Researcher: A tyrosine stands out on this target, at the end of an exposed strand beside a greasy groove. The protein is a Roadblock/LAMTOR2 domain-containing protein from Chloroflexota, and we start with an 87-residue minibinder.

Target: MEREIEQLTRLPAVEGAFLCDNRGDVIVSSDPAVLATVTMNTIGREIGRAFVALQAAGFPANRIDLTYDSWRLLAQDLGDALLFVIAQPAVDMAMVRLTADVVVAAWQKDPAARKRLQKHRSERAQLVNRTALDPGSWLSWNVIAQRGS

Starting binder: MRERDRRIQIEIHLINGKTKELSFSDEDLEELRKARKENKPSPEIIKKFIKEEGDEKRERREMYYDFYYFLFSLVKVVELLAEPMKR

A model of the two together, with the target as the first chain:
């Protein structure tokens, strides 16, 4: 799995890449790491929530591409894991997407990679229901709608 | 149209092969932060993005909540990566 991460980081303007499970725990990361482990865990959890929320909103997706002033982030959903690529904004994102597709396909064919993914298998959290435990209007909106006031 | 700089560009690649594009101005980001801080959804932000994608037939309250959770998660990641000391 580390070899495939290197395929991504060898691309011009790519700063790092990592794979995490559905809890945000890092499975494999580029060396040297471009982000602290806690930062990668947080990104993994939040983007996992984003994919669940998109599906619930009627927009099931497998890839999100973020561009901001100083960085670009690709997030690719593998179903039971999330692949992240961090790059400079000027990166050739078409090449990054193509390389990510190759990496994912290679992992799907590799029994050792599949076994490593299986060890990390977890259910993606029902983030909408968990955020309903926060105090505020989100829970009240759902409860009112269900009761048919 | 190039009336103002957009700080965040988002491409969402759907399972059906289609792509949705979203952009947030500084004003949009401030409205999202306000909605999160107050725990009150702002339908104007969601209606803007839903109407731009032509989904006028989908007016469900649950869809507004789900789309807001998506936006909040993205804003949190953007804020995390925008702070060099937090990277």
């Amino acid at each position: 799995m580390e070899r495939e991460i290197e395929q991504l980081t060898r691309l011009p303007a790519v700063e790092g890449a990592f794979l995490c499970d559905n809890r945000g725990d890092v499975i494999v990361s580029s060396d040297p790491a471009v982000l602290a482990t806690v930062t990668m865990n947080t990104i993994g959890r939040e983007i996992g929530r984003a994919f669940v929320a998109l599906q619930a909103a009627g927009f099931p997706a497998n890839r999100i591409d973020l561009t901001y002033d100083s960085w670009r982030l690709l997030a690719q959903d593998l179903g039971d894991a999330l692949l992240f690529v961090i790059a400079q904004p000027a990166v050739d994102m078409a090449m990054v997407r193509l390389t990510a597709d190759v990496v994912v396909a290679a992992w799907q064919k590799d029994p050792a990679a599949r076994k490593r993914l299986q060890k990390h298998r977890s259910e993606r959290a029902q983030l909408v229901n968990r955020t309903a435990l926060d105090p505020g209007s989100w829970l009240s909106w759902n409860v009112i709608a269900q009761r048919g006031s | 149209m190039r009336e103002r700089d957009r700080r965040i560009q988002i491409e969402i690649h759907l399972i059906n092969g289609k792509t949705k594009e979203l952009s947030f101005s500084d004003e949009d980001l401030e409205e999202l932060r306000k909605a999160r801080k107050e725990n009150k959804p702002s339908p104007e932000i969601i209606k803007k993005f839903i109407k731009e994608e032509g989904d006028e037939k989908r007016e469900r309250r649950e869809m507004y909540y789900d789309f807001y959770y998506f936006l909040f998660s993205l804003v949190k990641v953007v804020e995390l990566l925008a702070e060099p000391m937090k990277r």

Modeller: That is the target's Tyr68. The binder's first strand pairs with the strand leading up to it, while its third helix lies along the groove. All the structures and binding effects here come from prediction, and none from laboratory measurement.

Researcher: Is Glu11Thr, in the binder's first strand, predicted to favour or disfavour binding?

Modeller: Neither, so the starting design stands. Threonine keeps the backbone hydrogen bond to the target's Asp65 and removes a negative charge beside that acid. Any repulsion from the glutamate seems to cost little.

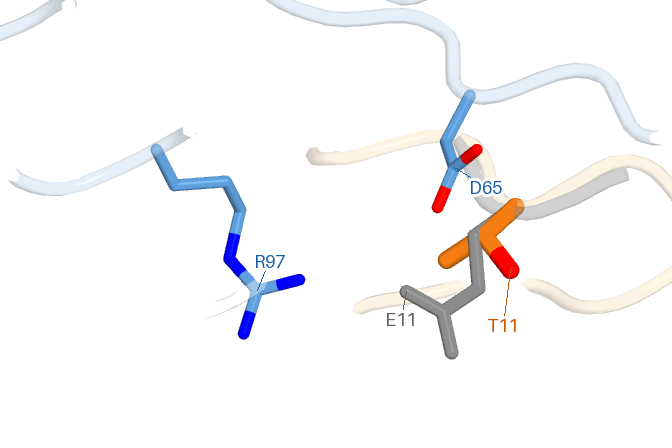
Glu11Thr near the target's Asp65 and Arg97, with the old side chain gray, the new one orange and target residues blue. Each close-up shows one of several predicted models, with close polar atoms joined by dashes; the text counts only contacts that most of the models share.

Researcher: How would you classify His13Tyr, further along that strand?

Modeller: Neutral for predicted affinity, and it isn't kept. Tyrosine preserves histidine's backbone bonds to the target's Asn62 and Arg63, and reaches further to hydrogen-bond with Arg97. That extra contact isn't enough to change the outcome.

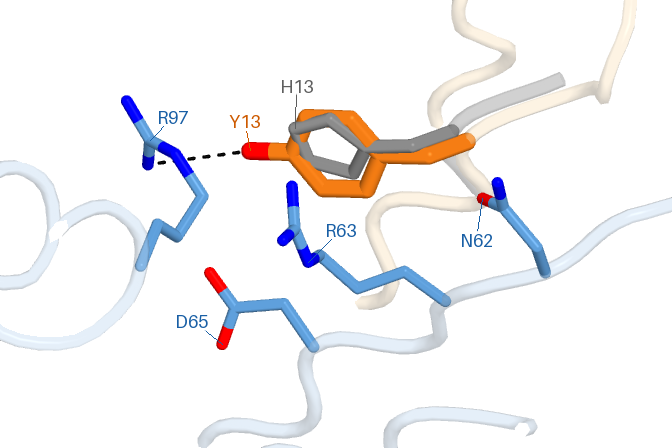
His13Tyr with the target's Asn62, Arg63, Asp65 and Arg97.

Researcher: Would you keep or drop a design with Leu14Phe, Arg61Lys and Val78Ala?

Modeller: Either way, predicted binding doesn't shift, so we leave it. At the strand's end, phenylalanine retains the target's Phe59 but loses Ala61. In the third helix, lysine lets go of the target's Trp141, and the small alanine trades Trp71 for Leu66 while staying against Tyr68.

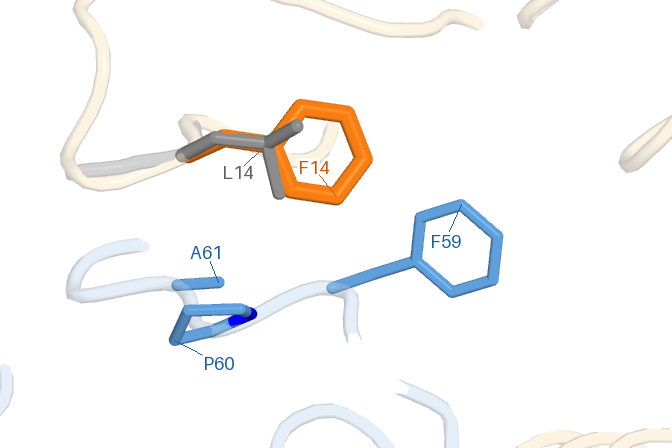
Leu14Phe beside the target's Phe59, Pro60 and Ala61.

Researcher: What's the verdict on Arg7Lys, Leu14Arg and Leu74Met?

Modeller: No real change in modelled binding. Lysine in the first strand gives up the hydrogen bond to the target's Tyr68, but the binder's Arg6 takes it over. Arg14 still meets the target's Phe59, and Met74, still hydrophobic, moves from Leu66 to Ile64 in the groove.

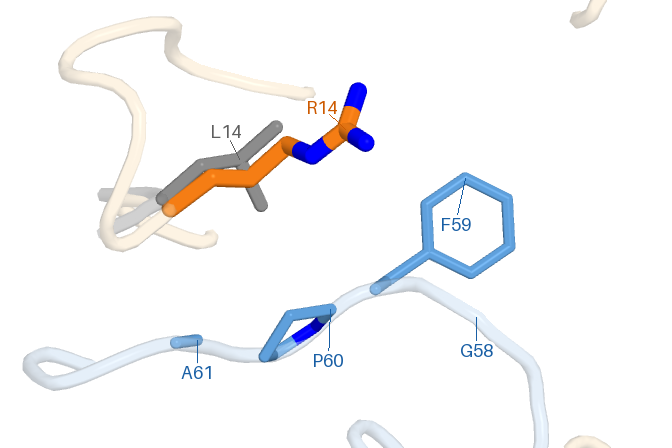
Leu14Arg near the target's Phe59, Pro60 and Ala61.

Researcher: Sort Gln9Ile for me: predicted stronger binder, weaker binder or no change?

Modeller: No change. Both residues hydrogen-bond to the target's Thr67 through the backbone, and isoleucine, which generally suits strands, can do that just as well as glutamine.

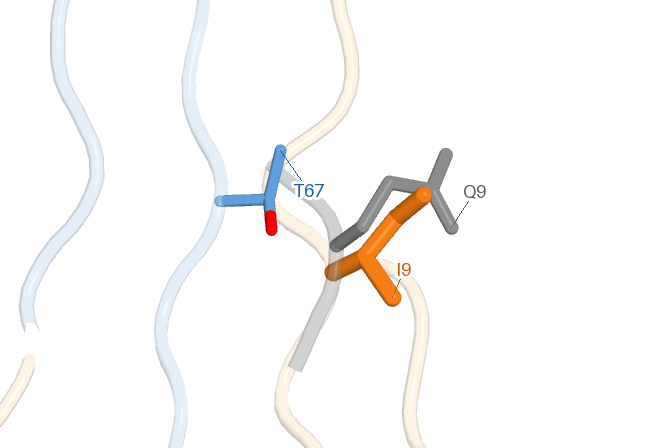
Gln9Ile beside the target's Thr67.

Researcher: What does Arg61Ala do to binding?

Modeller: It is predicted to leave binding unchanged. Even alanine touches the target's Trp141 from this spot on the third helix, and the binder's Tyr65 gains hydrogen bonds to the backbone of the target's Asn129 and Arg130. The long, charged side chain looks dispensable.

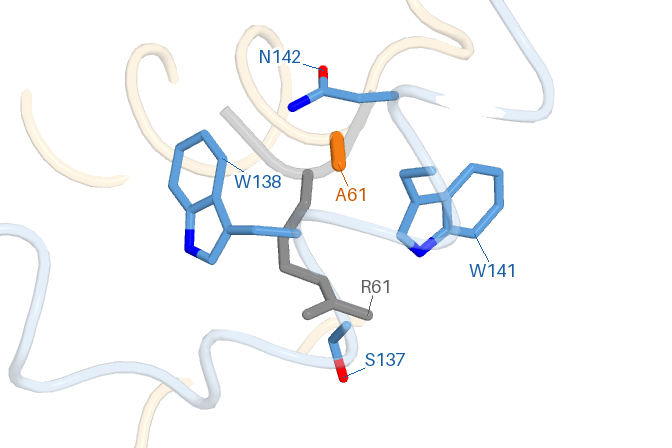
Arg61Ala near the target's Trp138 and Trp141, with the old binder laid onto the new pose.

Researcher: Do Ile15Trp, Phe72Ile and Val77Leu together favour or disfavour binding?

Modeller: They disfavour it in the prediction, and are dropped. Trp15, just past the first strand, keeps its contacts with the target's Pro60, Ala61 and Asn62. Position 72 has no lasting contact before or after, and Leu77 holds the target's Ile43 and Ile47 but loses Glu46. The pose shifts, taking the binder's Pro41 and Tyr65 off the target's Trp141, and Tyr65 off Trp138 too. Added bulk may be responsible, but no swap can be singled out.

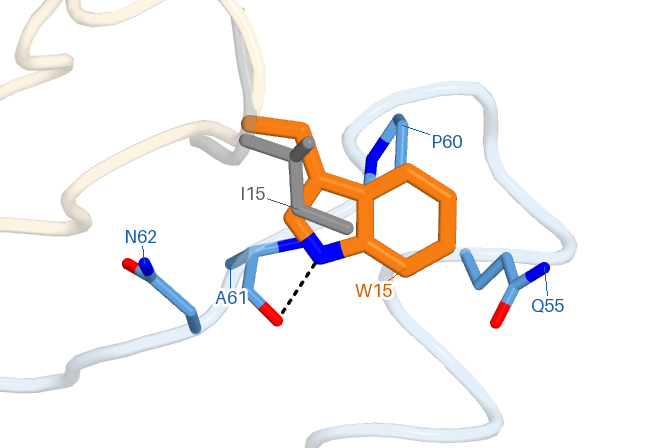
Ile15Trp with the target's Pro60, Ala61 and Asn62.

Researcher: How do you classify Met63Ile, in the third helix?

Modeller: Neutral for expected affinity. Methionine rests against the target's Ala57, while the shorter, branched isoleucine only grazes it. That small contact appears to matter little.

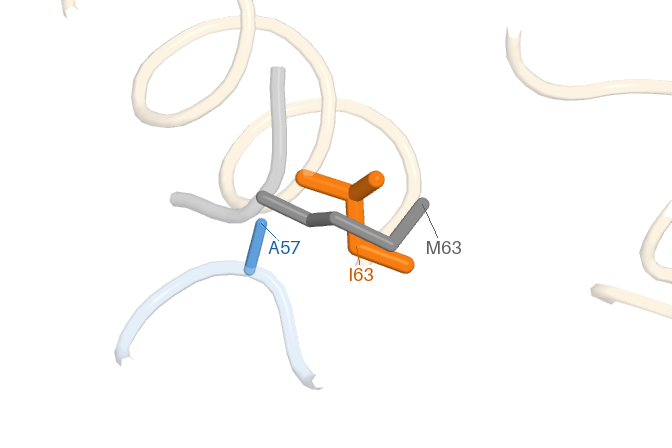
Met63Ile beside the target's Ala57.

Researcher: Keep or drop His13Pro, Ile15Lys and Tyr69Glu?

Modeller: Modelled binding is about level, so we stay with the starting design. Proline loses the backbone bonds to the target's Asn62 and Arg63, though Lys15 keeps the one to Pro60. Glu69, in the third helix, only brushes the target's Ala53, where tyrosine also skimmed Val128 and Trp138. The contacts don't explain why losing strand pairing costs so little.

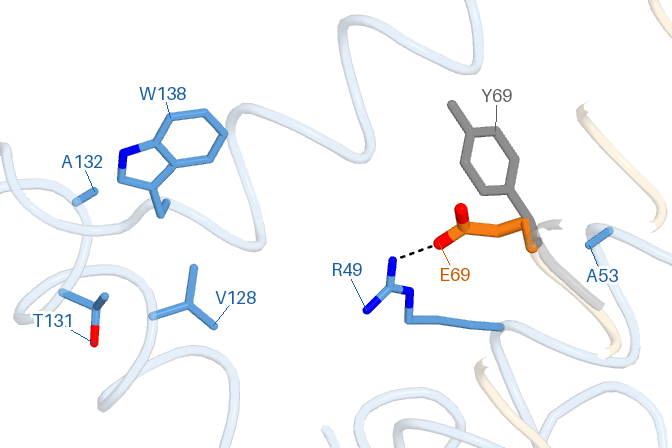
Tyr69Glu near the target's Ala53, Val128 and Trp138.

Researcher: Your verdict on Gln9Met, Glu11Arg and Arg61Leu?

Modeller: Indifferent, by prediction. Both strand positions retain their backbone bonds, although Arg11 exchanges one like-charge neighbour, the target's Asp65, for Arg72 and Arg97. Leu61 leaves the target's Trp141 for Ala57 and Phe59, another nonpolar surface.

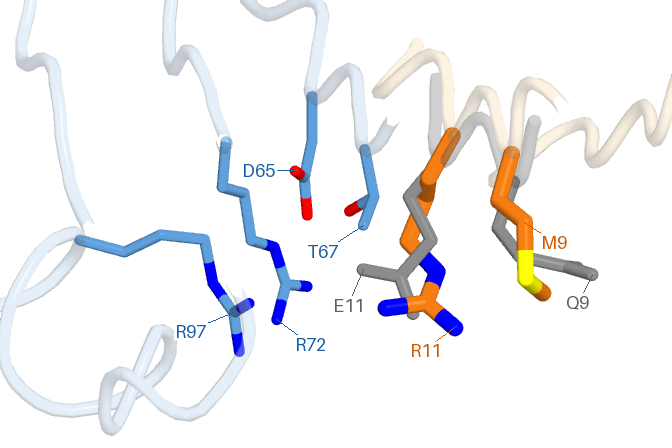
Glu11Arg and Gln9Met with the target's Asp65, Thr67, Arg72 and Arg97.

Researcher: Which bin does Ile15Tyr go in?

Modeller: No change in computed binding. Tyrosine reproduces isoleucine's backbone bond to the target's Pro60 and its contacts with Pro60, Ala61 and Asn62. There seems to be room for a ring in this loop, but no reward.

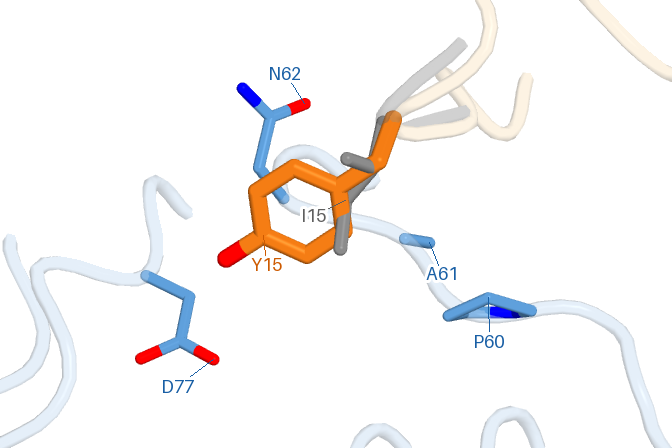
Ile15Tyr beside the target's Pro60, Ala61 and Asn62.

Researcher: Explain what Ile10Tyr, Tyr65Leu and Asp66Glu do to binding.

Modeller: They are predicted to impair it, so they go. Tyr10 meets the target's Leu66 as isoleucine did. In the third helix, Leu65 keeps the target's Trp138 but trades Trp141 for Leu133, and Glu66 stays by Ala56 and Ala57 while adding a salt bridge to Arg130. A bulky tyrosine against the groove or the lost ring at 65 might outweigh that bridge, but these effects can't be separated.

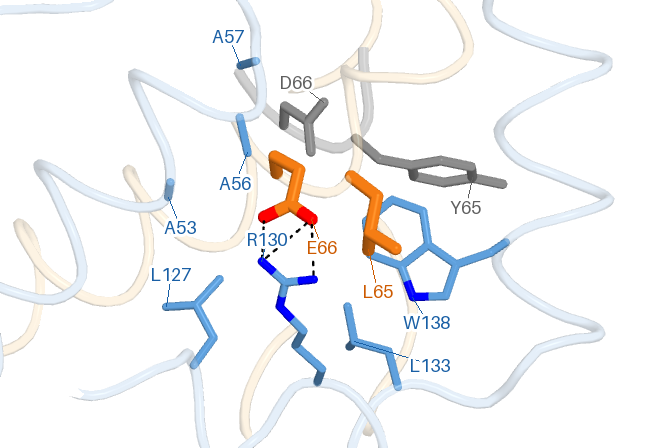
Asp66Glu and Tyr65Leu near the target's Ala56, Ala57, Arg130, Leu133 and Trp138.

Researcher: Does His13Lys favour or disfavour binding?

Modeller: It is expected to do neither. Lysine keeps the backbone bonds to the target's Asn62 and Arg63, while placing a positive charge beside that arginine. Its flexibility may soften the repulsion.

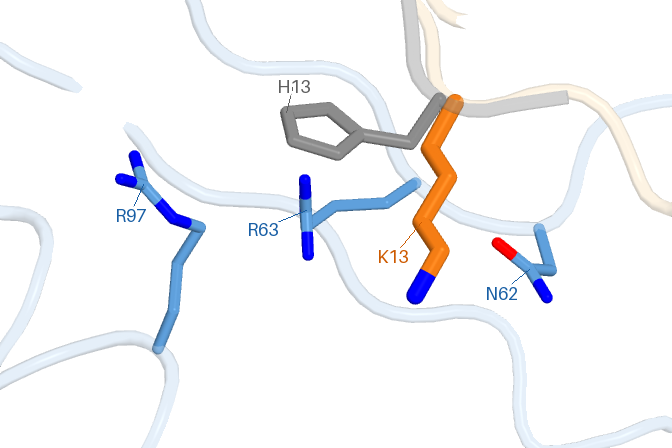
His13Lys with the target's Asn62, Arg63 and Arg97.

Researcher: How would you classify Ile12Pro, Phe72Met and Leu74Glu?

Modeller: Strongly affinity-reducing in the prediction, and discarded. The binder no longer finds a reliable placement, so there are no new contacts to read. Ile12 lay against the target's Leu54 and Leu74 against Leu66, while Phe72 had no firm partner. Proline could distort the middle of the strand, and glutamate would put a charge in a greasy groove. Both are plausible causes, but neither is isolated.

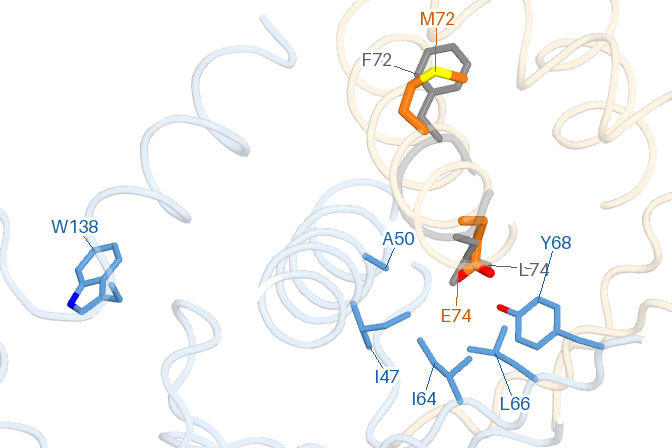
Leu74Glu and Phe72Met near the target's Ile47, Ile64, Leu66 and Trp138.

Researcher: Would you keep or drop Lys86Ile?

Modeller: Predicted binding doesn't move, so there is no reason to keep it. This position is in the binder's tail, and neither the charged nor the hydrophobic side chain holds a lasting contact with the target.

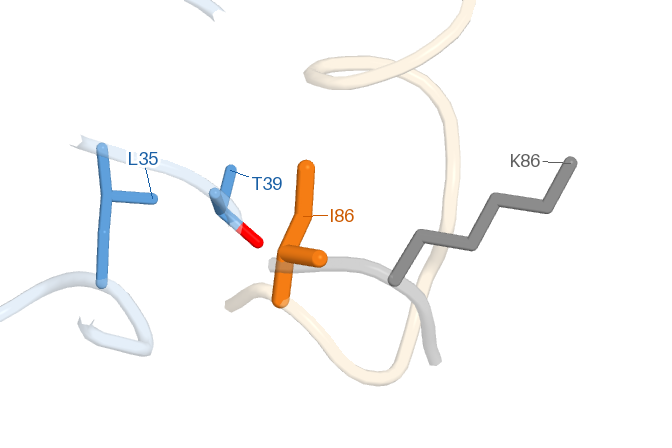
Lys86Ile near the target's Leu35 and Thr39.

Researcher: What's the verdict on Gln9Glu, Lys20Gln and Tyr65Phe?

Modeller: No real predicted change. Glu9 keeps the backbone bond to the target's Thr67, and Gln20, in the second strand, comes just within reach of Phe59. Phe65 holds the target's Trp138 and trades Trp141 for Leu133. Leucine made the same trade, so that alone probably doesn't explain the leucine design's decline.

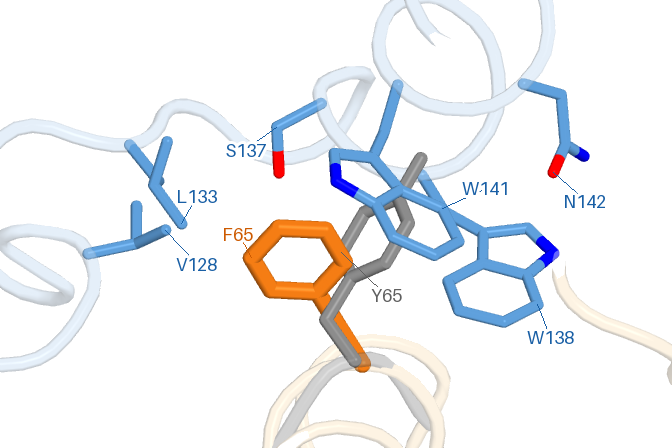
Tyr65Phe near the target's Leu133, Trp138 and Trp141.

Researcher: Sort Glu11Arg on its own: stronger, weaker or no change?

Modeller: No change in modelled binding. The backbone bond to the target's Asp65 survives, but the positive charge now lies near Arg97. With both charges nearby on the target, acidic, basic and neutral side chains all fare alike here.

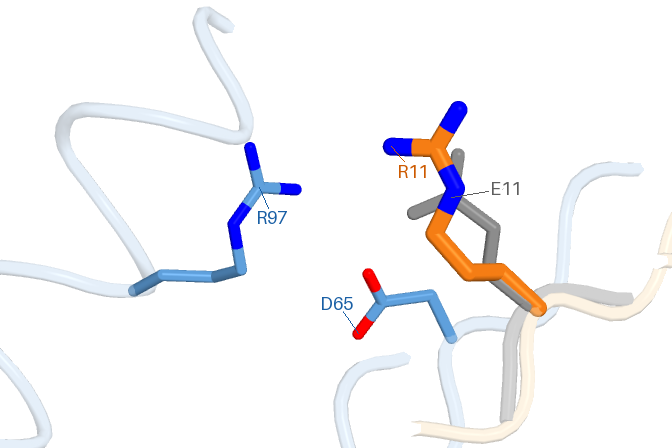
Glu11Arg with the target's Asp65 and Arg97.

Researcher: What do His13Tyr, Val75Leu and Ala82Asn do to binding?

Modeller: They are predicted to enhance it, and this becomes the best design so far. Tyr13 again hydrogen-bonds to the target's Arg97. Leu75, like valine, makes no lasting target contact. Asn82, at the end of the third helix, stays against the target's Tyr68 and adds a hydrogen bond to Trp71 that alanine's side chain cannot make. His13Tyr alone was neutral, so the gain presumably needs at least one of the other swaps.

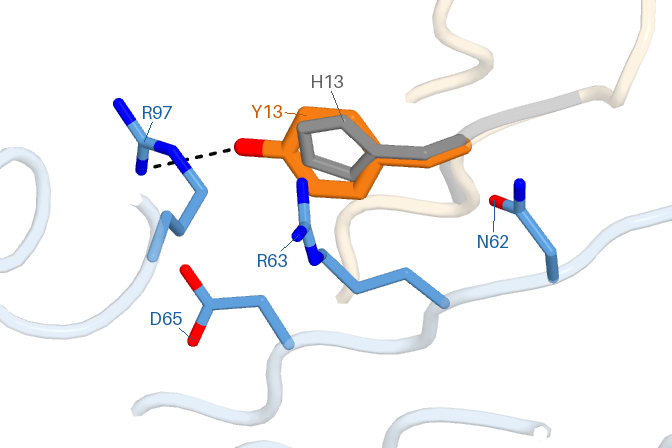
His13Tyr beside the target's Asn62, Arg63, Asp65 and Arg97.

Researcher: On top of that design, does Glu53Val favour or disfavour binding?

Modeller: It favours binding in the prediction, and is carried forward. Both side chains meet the target's Phe59 from the binder's second helix, but valine offers the ring a nonpolar partner in place of an acid, which plausibly helps. Contacts shift elsewhere too: the binder's Tyr13 gains a hydrogen bond to the target's Asp65, and the binder's Asp26 gains one to the target's Tyr68.

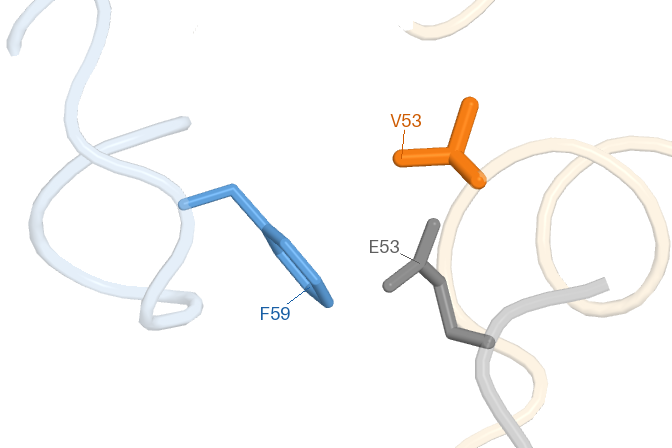
Glu53Val beside the target's Phe59, with the old binder laid onto the new pose.

Researcher: Which design comes out best overall?

Modeller: That one, carrying His13Tyr, Glu53Val, Val75Leu and Ala82Asn. It is predicted to bind better than the start, with a confidently modelled interface.

Final binder: MRERDRRIQIEIYLINGKTKELSFSDEDLEELRKARKENKPSPEIIKKFIKEVGDEKRERREMYYDFYYFLFSLLKVVELLNEPMKR

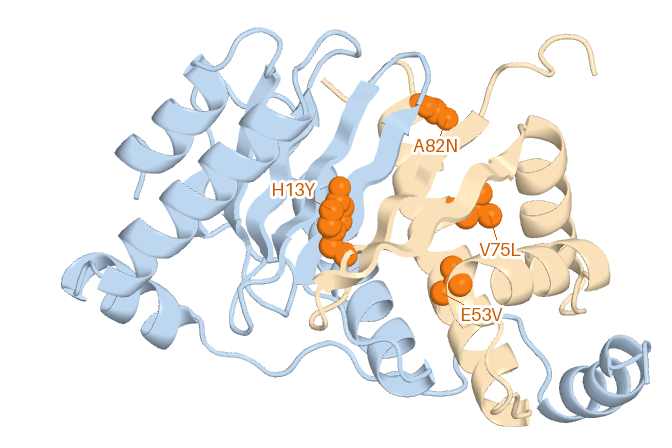
The final complex, with the target pale blue, the binder pale orange and side chains that differ from the start as orange spheres.

Researcher: So what does this target want from a binder?

Modeller: The predictions favour a strand that pairs with the target's backbone from Pro60 to Thr67. Binder positions 9, 11, 13 and 15 supply that pairing and accept varied side chains. Between them, Ile10 and Ile12 cover the target's Leu66 and Leu54, while the binder's Phe70, Leu74, Val77 and Leu81 fill the groove with hydrophobic side chains.

Around that core, they favour valine at binder position 53 against the target's Phe59, and a ring at 65 is compatible with the target's Trp138. Tyr13, Leu75 and Asn82 are favoured as a set, with hydrogen bonds to the target's Arg97 and Trp71. Changing charges along the strand brings little. The features to avoid, each seen only alongside other swaps, are proline at 12, an acid at 74 and extra bulk at 10 or 77.